The target was a FeoA domain protein from Pseudoramibacter, a member of a family associated with bacterial ferrous iron uptake. The sequence used may represent only one domain of the protein.

Target sequence: MWCFAAPSDAARCQIKRRSAHEKWKEEREEDMPLSLADLNTEYQIKFIRGKDEVIKHMNDLGFVLGATVKPIQKLGGNLIVQIKESRVAIDKSMADKIIV

The site comprised one face of a helix, neighboring strands and a short glycine-containing loop. The binder was a 124-residue nanobody (VHH), numbered here sequentially along its chain and not by an antibody scheme.

Starting design: QVQLQESGGGLVQAGGSLRLSCAASGRTFSIETMGWFRQAPGKEREFVAAVIWSSGSTYYADSVKGRFTISRDNAKNTVFLQMNSLKPEDTAVYYCAGTQIPVYRLSEELVTYWGKGTQVTVSS

All structures were computed and all binding outcomes inferred from them, with nothing measured experimentally. A script chose the replacements, and each trial was made from and compared with the baseline, meaning the best design up to that point.

In the starting model, binder CDR2 met the target helix, with I52 against target L61 and S57 hydrogen-bonded to target D60. CDR3 supplied the other contacts. Binder I101 lay on target I80 and A89, while P102 and Y104 formed main-chain hydrogen bonds with A89. Further along the loop, binder S107, E109 and L110 engaged the region around target N78.

Trial 1 introduced I101N+V103F+Y104F into CDR3, and the variant was far inferior by the score. Binder I101 and V103 had both rested on target A89, and the Y104 side chain had lain among target H57, M58, L61, I90 and M94. The variant could not be placed reliably, so its contacts were unknown. A polar amide on a nonpolar patch, added bulk at 103 or the missing hydroxyl at 104 could each have contributed. The starting design remained the baseline.

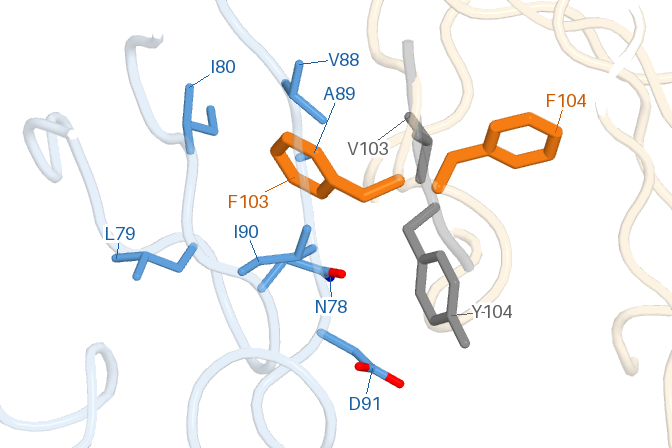
Y104F and V103F, with the variant laid onto the earlier design's pose near target I80, V88, A89 and I90; old side chains are gray, new ones orange and target residues blue. Throughout, dashed lines are the polar contacts of just the one model drawn; the discussion ignores those that don't recur across predictions.

With R105Y in trial 2, predicted affinity fell. Binder R105, in CDR3, had packed against target D91, and the tyrosine variant gave no dependable binding geometry. Removing a positive charge beside an acidic residue was a plausible cost, as was fitting a rigid ring where a flexible chain had been. The replacement was discarded.

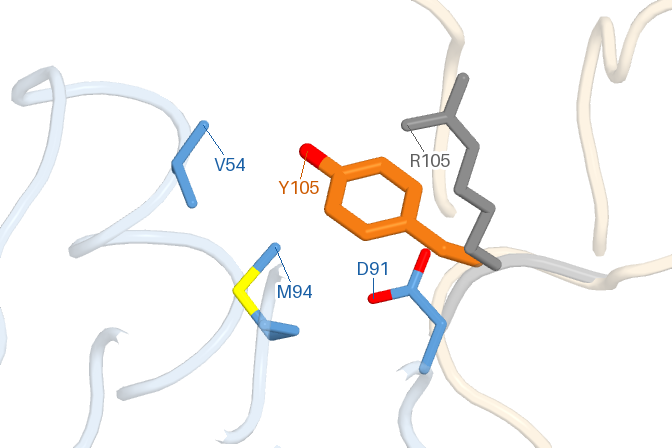
R105Y beside target V54, D91 and M94.

Trial 3 made the CDR2 replacement Y59F, and the modelled interface improved. Binder Y59 had held no consistent contact with the target, whereas F59 grazed target H57. Without its hydroxyl, the ring may have approached the helix at a smaller cost in lost hydration, although so light a contact was only a partial explanation. Y59F entered the baseline.

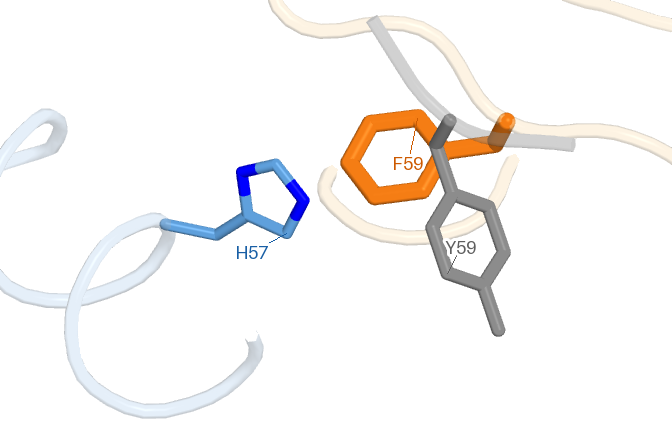
Y59F next to target H57.

In trial 4, Y104D was strongly disfavored by the calculation. In this baseline, binder Y104 lay against target M58, I90 and M94 and kept its main-chain hydrogen bond with A89. No trustworthy pose emerged with aspartate. A short, charged side chain probably suited these nonpolar surroundings poorly, especially with target D91 nearby, and tyrosine was retained.

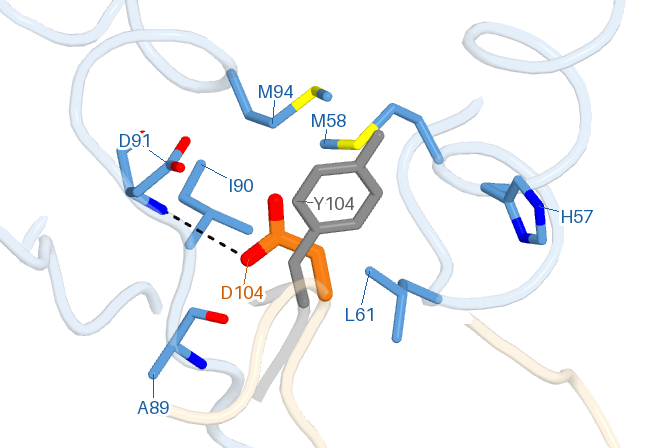
Y104D among target H57, M58, L61, I90, D91 and M94.

The I101L variant of trial 5 was inferior by the score. Binder I101 had covered target I80 and A89; leucine kept I80 but exchanged A89 for R87. Because the two side chains are isomers of similar hydrophobicity, the result suggested that shape mattered at this position, perhaps through coverage of A89. The baseline was unchanged.

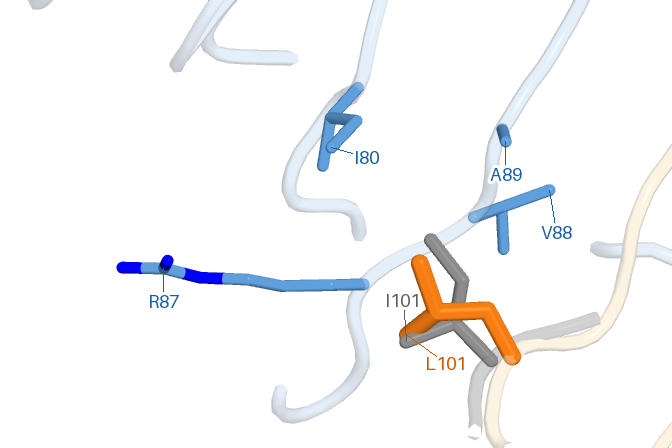
I101L facing target I80, R87, V88 and A89.

Trial 6 tested Y104H, which was predicted to destabilize the complex. The tyrosine's packing on target M58, I90 and M94 gave way to an uncertain binding mode. Histidine preserved a ring, but a smaller and more polar one that may have matched this surface less well. It was not adopted, though the penalty was milder than with aspartate.

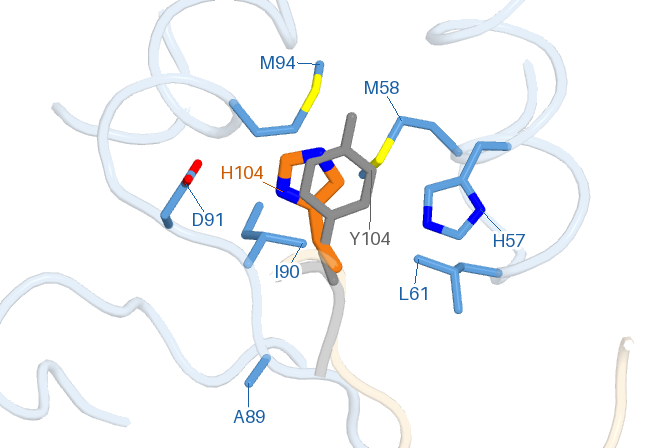
Y104H shown with target H57, M58, L61, I90 and M94.

Trial 7 combined I101Y+P102V+T112D in CDR3, and predicted affinity rose. Binder Y101 spread across target L75, I80 and R87, where isoleucine had reached I80 and A89. V102 kept the main-chain hydrogen bond with target A89, added main-chain bonding with R87 and packed on V88. Unlike proline, valine has an amide hydrogen to donate, and its branched side chain favors an extended backbone, so it plausibly paired better with the target strand. Position 112 stayed clear of the target before and after.

Other contacts shifted as well. Binder Y104 gained target H57 but lost M58 and its bond with A89, E109 packed on target G76, and I52 loosened from target L61. No replacement could be credited alone, and all three were carried forward.

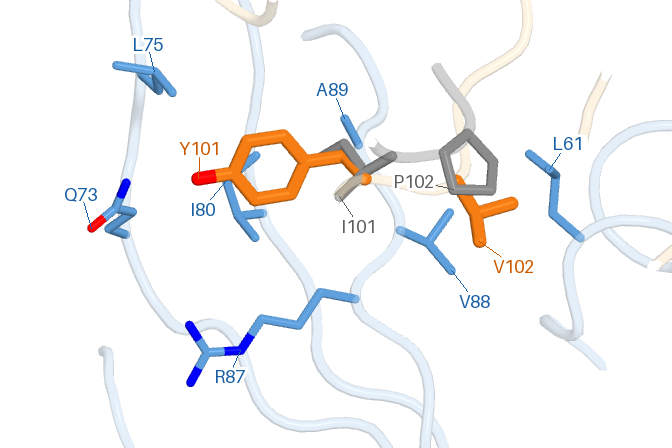
I101Y and P102V along target L75, I80, R87, V88 and A89.

In trial 8, I52L+Y101L+L110Y caused the modelled interface to deteriorate sharply. Binder I52 had only brushed target L61, but Y101 had covered L75, I80 and R87, and L110 had sat on L75, N78 and A89. The variant had no well-defined pose. Shrinking one side chain over the strands while enlarging its neighbor may have spoiled their joint fit, although the CDR2 change could not be excluded as a cause. None was kept.

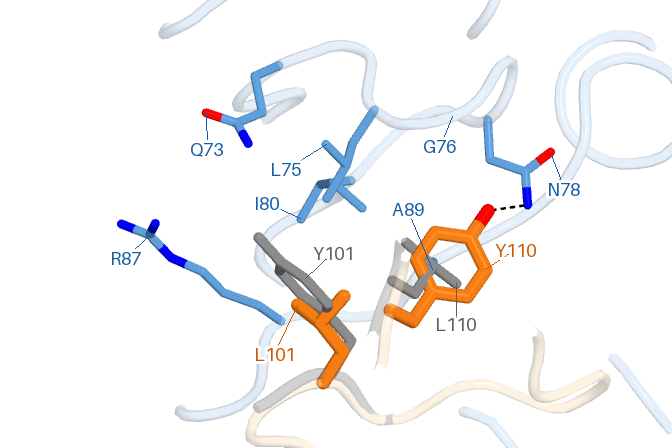
L110Y and Y101L near target L75, N78, I80, R87 and A89.

L110S, made alone in trial 9, was far inferior by the score. Binder L110 had bridged target L75, N78 and A89, and with serine the nanobody could no longer be positioned with confidence. A small hydroxyl-bearing side chain would leave much of that patch uncovered, which suggested that leucine served as a hydrophobic anchor. Leucine stayed in the baseline.

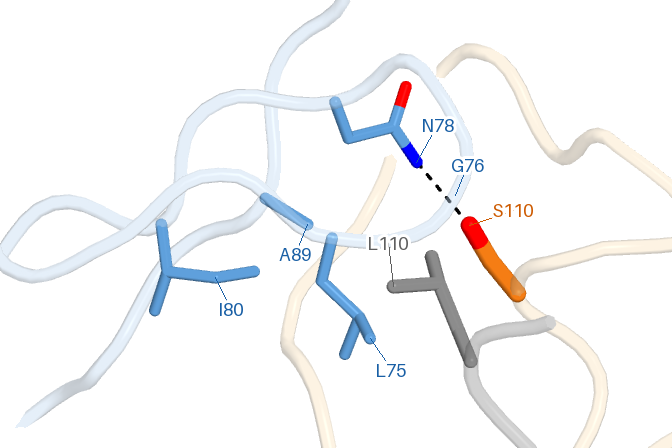
L110S opposite target L75, N78, I80 and A89.

For I52T+Y101H+Y104H in trial 10, predicted affinity fell steeply. Binder I52 had lain at the edge of target L61, and Y101 on L75, I80 and R87. Y104 by then packed on target H57 and L61 and hydrogen-bonded to the H57 backbone. No reliable arrangement was obtained for the variant. Each replacement reduced size and increased polarity next to nonpolar target surface, a possible shared explanation, and the set was dropped.

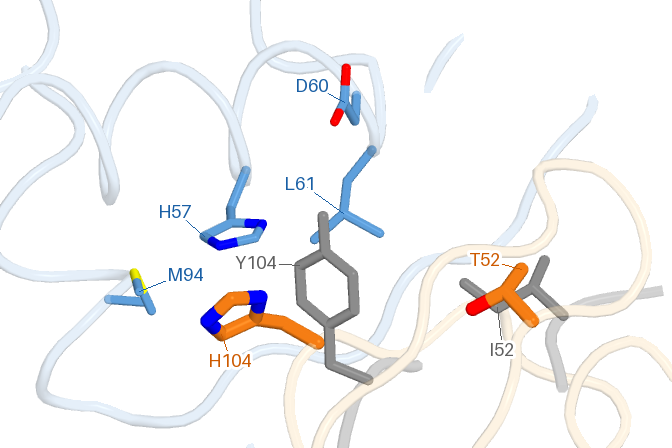
Y104H and I52T by target H57, D60, L61 and M94.

Trial 11 introduced Y104G, which was favored by the calculation. The tyrosine's packing on target H57 and L61 and its hydrogen bond to the H57 backbone disappeared, leaving glycine in only glancing contact with L61. The contacts therefore did not explain the gain. Glycine may have relieved strain in CDR3 without pressing a polar side chain against the target, as aspartate or histidine could have done. Those single replacements had, however, been tested before trial 7 altered the tyrosine's surroundings. G104 joined the baseline.

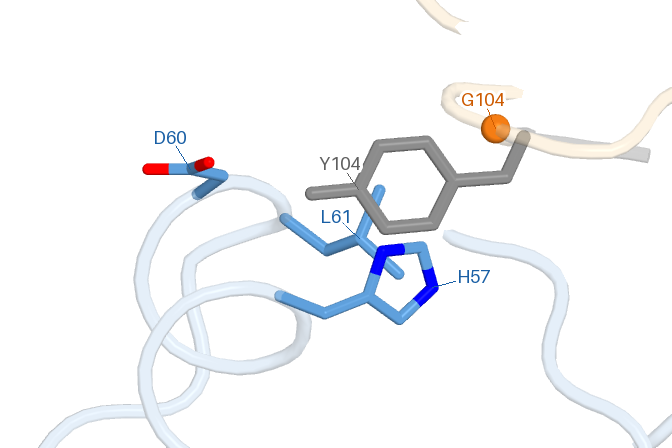
Y104G alongside target H57, D60 and L61.

The CDR1 replacement F29S in trial 12 left predicted affinity essentially unchanged. Neither phenylalanine nor serine made a persistent target contact, consistent with a position outside the interface. Binder E109 gained a hydrogen bond to the backbone of target G77, but this brought no clear advantage, and F29 was kept.

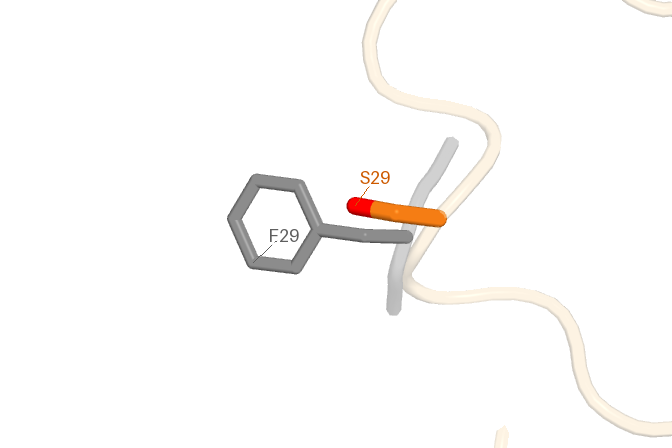
F29S, with no target residue close enough to be drawn.

In trial 13, E32D was disfavored by the calculation. This CDR1 position had no stable contact with the target in either form, and the charge was conserved. The interface offered no explanation, though the shorter side chain might have affected the binder's own loops. The baseline retained E32.

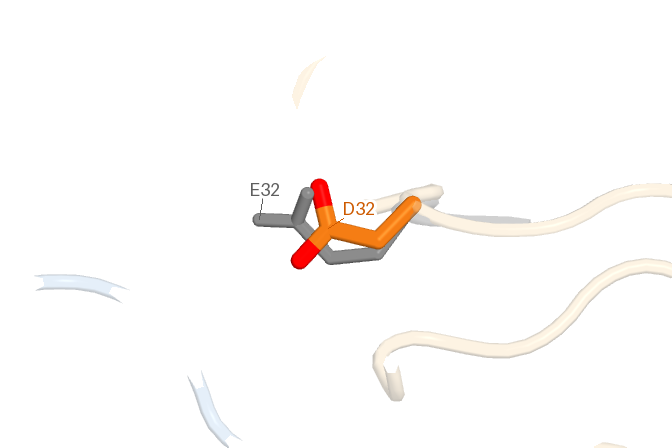
E32D, with no target residue within drawing range.

Trial 14 applied Q100R+R105N+L106F to CDR3, and the set was predicted to stabilize the complex. Binder Q100 had grazed target R87, whereas R100 made no lasting contact. R105 had by then lost its hold on the target, so its replacement broke no steady interaction, and N105 lightly touched target H57. Position 106 remained off the interface. Elsewhere, binder F59 settled onto target L61 and E109 hydrogen-bonded to the G77 backbone. The benefit may thus have come indirectly, from how the loops were seated. All three replacements passed into the baseline, their separate effects unresolved.

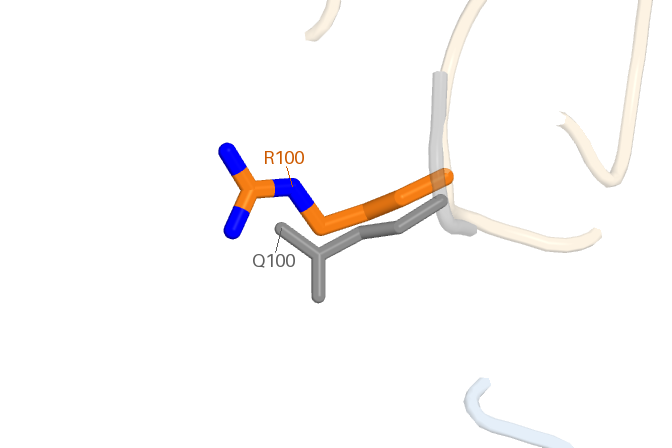
Q100R, with no target residue near enough to appear.

With S57T+E109D+L110I in trial 15, the modelled interface deteriorated markedly. In CDR2, T57 lost the light contact that serine had made with target D60. Binder D109 still reached target G76 and the G77 backbone but lacked glutamate's hydrogen bond to N78, as might be expected of a shorter chain. I110 touched the same target residues as leucine.

Binder G104 gained hydrogen bonds with target H57 and A89, as did N105 with D91, while F59 left L61 and V103 left A89. The new polar contacts apparently did not compensate for what was lost, and the variant was set aside.

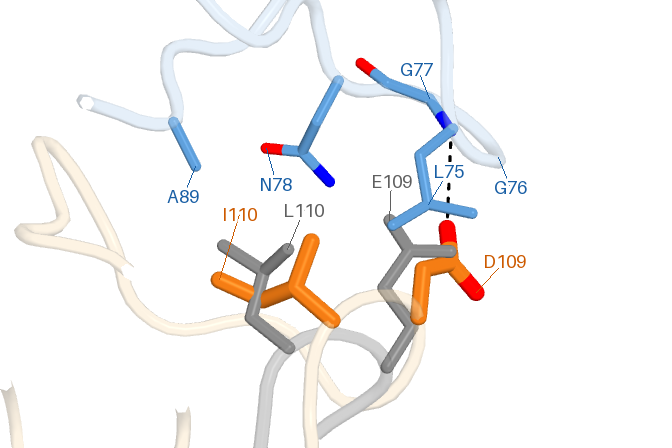
E109D and L110I at target L75, G76, G77, N78 and A89.

The T33S variant of trial 16 was superior by the score. Neither residue at this CDR1 position made steady contact with the target, and the only change noted was that binder V103 ceased to pack on target A89. Removing a methyl group may have let adjacent loops settle differently, but the contacts did not account for the result. T33S was carried forward.

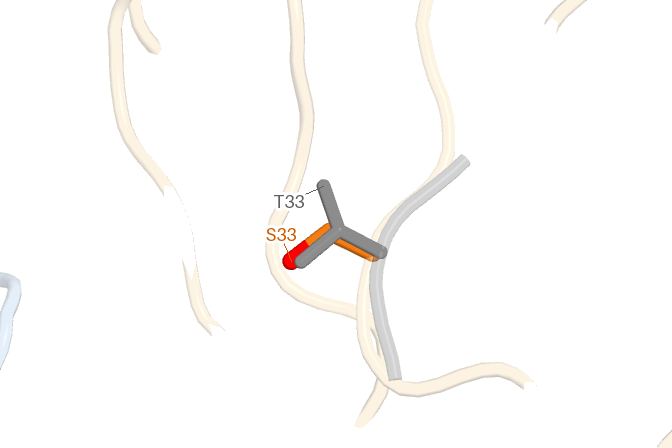
T33S, with no target residue close enough to be shown.

Trial 17 brought together Y101K+N105P+S107D, and predicted affinity dropped greatly. Binder Y101 had covered target L75, I80, R87 and A89, while N105 and S107 had only skimmed H57 and N78, respectively. The variant's placement was too uncertain to assign contacts. Lysine would have traded a broad ring for a positive charge near target R87, proline would have constrained CDR3, and aspartate would have added negative charge close to binder E109. Any of these might have been responsible, and none was retained.

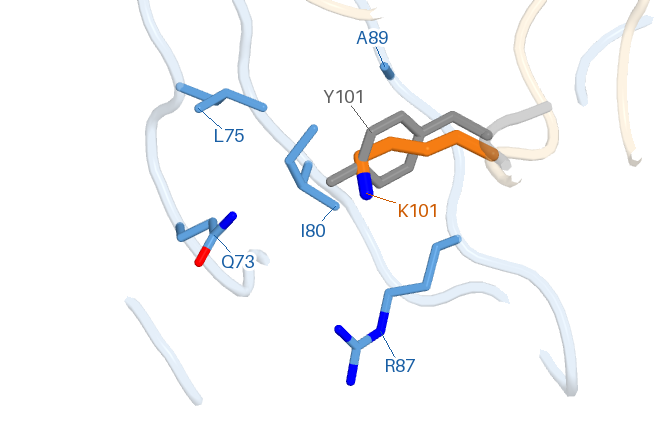
Y101K, with the variant laid onto the earlier design's pose near target L75, I80, R87 and A89.

Trial 18 applied L110S to the updated baseline, and it was predicted to destabilize the complex severely. As in trial 9, removing the leucine from target L75, N78 and A89 left no credible pose. The intervening improvements had evidently not reduced the dependence on this side chain, which was again kept.

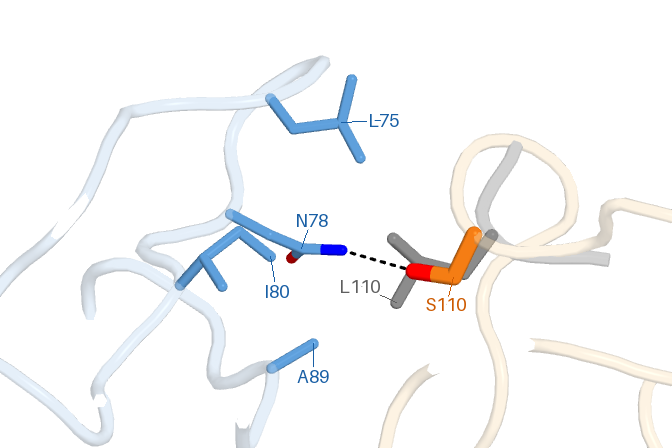
L110S near target L75, N78, I80 and A89.

In trial 19, V103P+S107A+L110I was heavily disfavored by the calculation. The replaced positions kept their partners: binder 103 lightly touched target L61 and A89, 107 grazed N78, and 110 lay on L75, N78 and A89. Elsewhere, binder S57 and F59 lost their packing on target D60, and Y101 lost A89, while G104 gained hydrogen bonds with H57 and A89. A stiffer loop or altered branching at 110 may have shifted the binder off these surfaces. L110I had also been part of trial 15 but was never tested alone, so its role remained uncertain. The baseline stood.

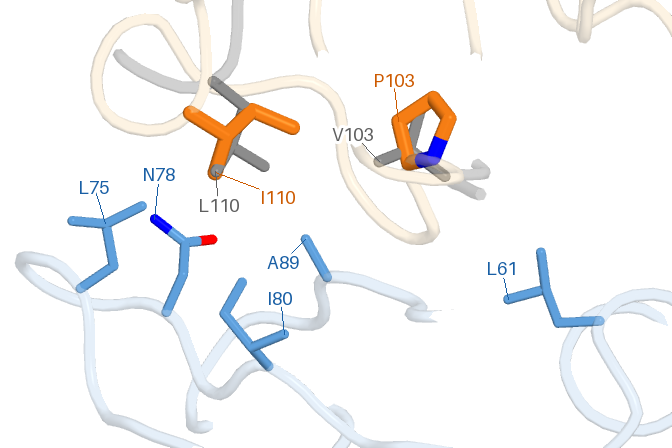
L110I and V103P with target L61, L75, N78, I80 and A89.

The best design overall was that of trial 16, carrying T33S+Y59F+Q100R+I101Y+P102V+Y104G+R105N+L106F+T112D. It was far superior to the starting design by the score, and its interface was predicted with confidence.

Final design: QVQLQESGGGLVQAGGSLRLSCAASGRTFSIESMGWFRQAPGKEREFVAAVIWSSGSTFYADSVKGRFTISRDNAKNTVFLQMNSLKPEDTAVYYCAGTRYVVGNFSEELVDYWGKGTQVTVSS

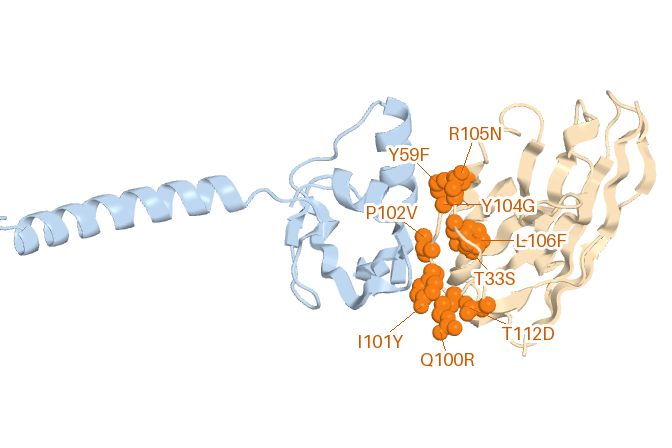
The whole final complex, with the target in pale blue, the binder in pale orange and the side chains that differ from the start as orange spheres.

Taken together, the predictions favored a binder that covered the target's strands with well-fitted nonpolar side chains and paired with their backbone. Binder 110 was best served by leucine on target L75, N78 and A89. A broad aromatic side chain at 101 lay over L75, I80, R87 and A89, and valine at 102 bonded to the R87 and A89 main chain, although these two were only introduced together. Glutamate at 109 was long enough to reach both the G77 backbone and N78.

On the target helix, the calculations preferred phenylalanine at binder 59, against H57, D60 and L61, flanked by I52 on L61 and S57 on D60. Binder framework K65 formed a salt bridge with target E53, with the like-charged binder D62 close by, but neither was varied. Glycine was favored at 104 in the remodelled CDR3, and serine at 33 helped without touching the target.

The predictions argued against serine at 110, leucine at 101, aspartate or histidine at 104, aspartate at 32, and tyrosine at 105 in the starting loop. Smaller polar or charged residues at 101 and isoleucine at 110 were also suspect, though seen only in combinations. Additional hydrogen bonds did not rescue the modelled interface in variants that gave up packing on the helix and strands.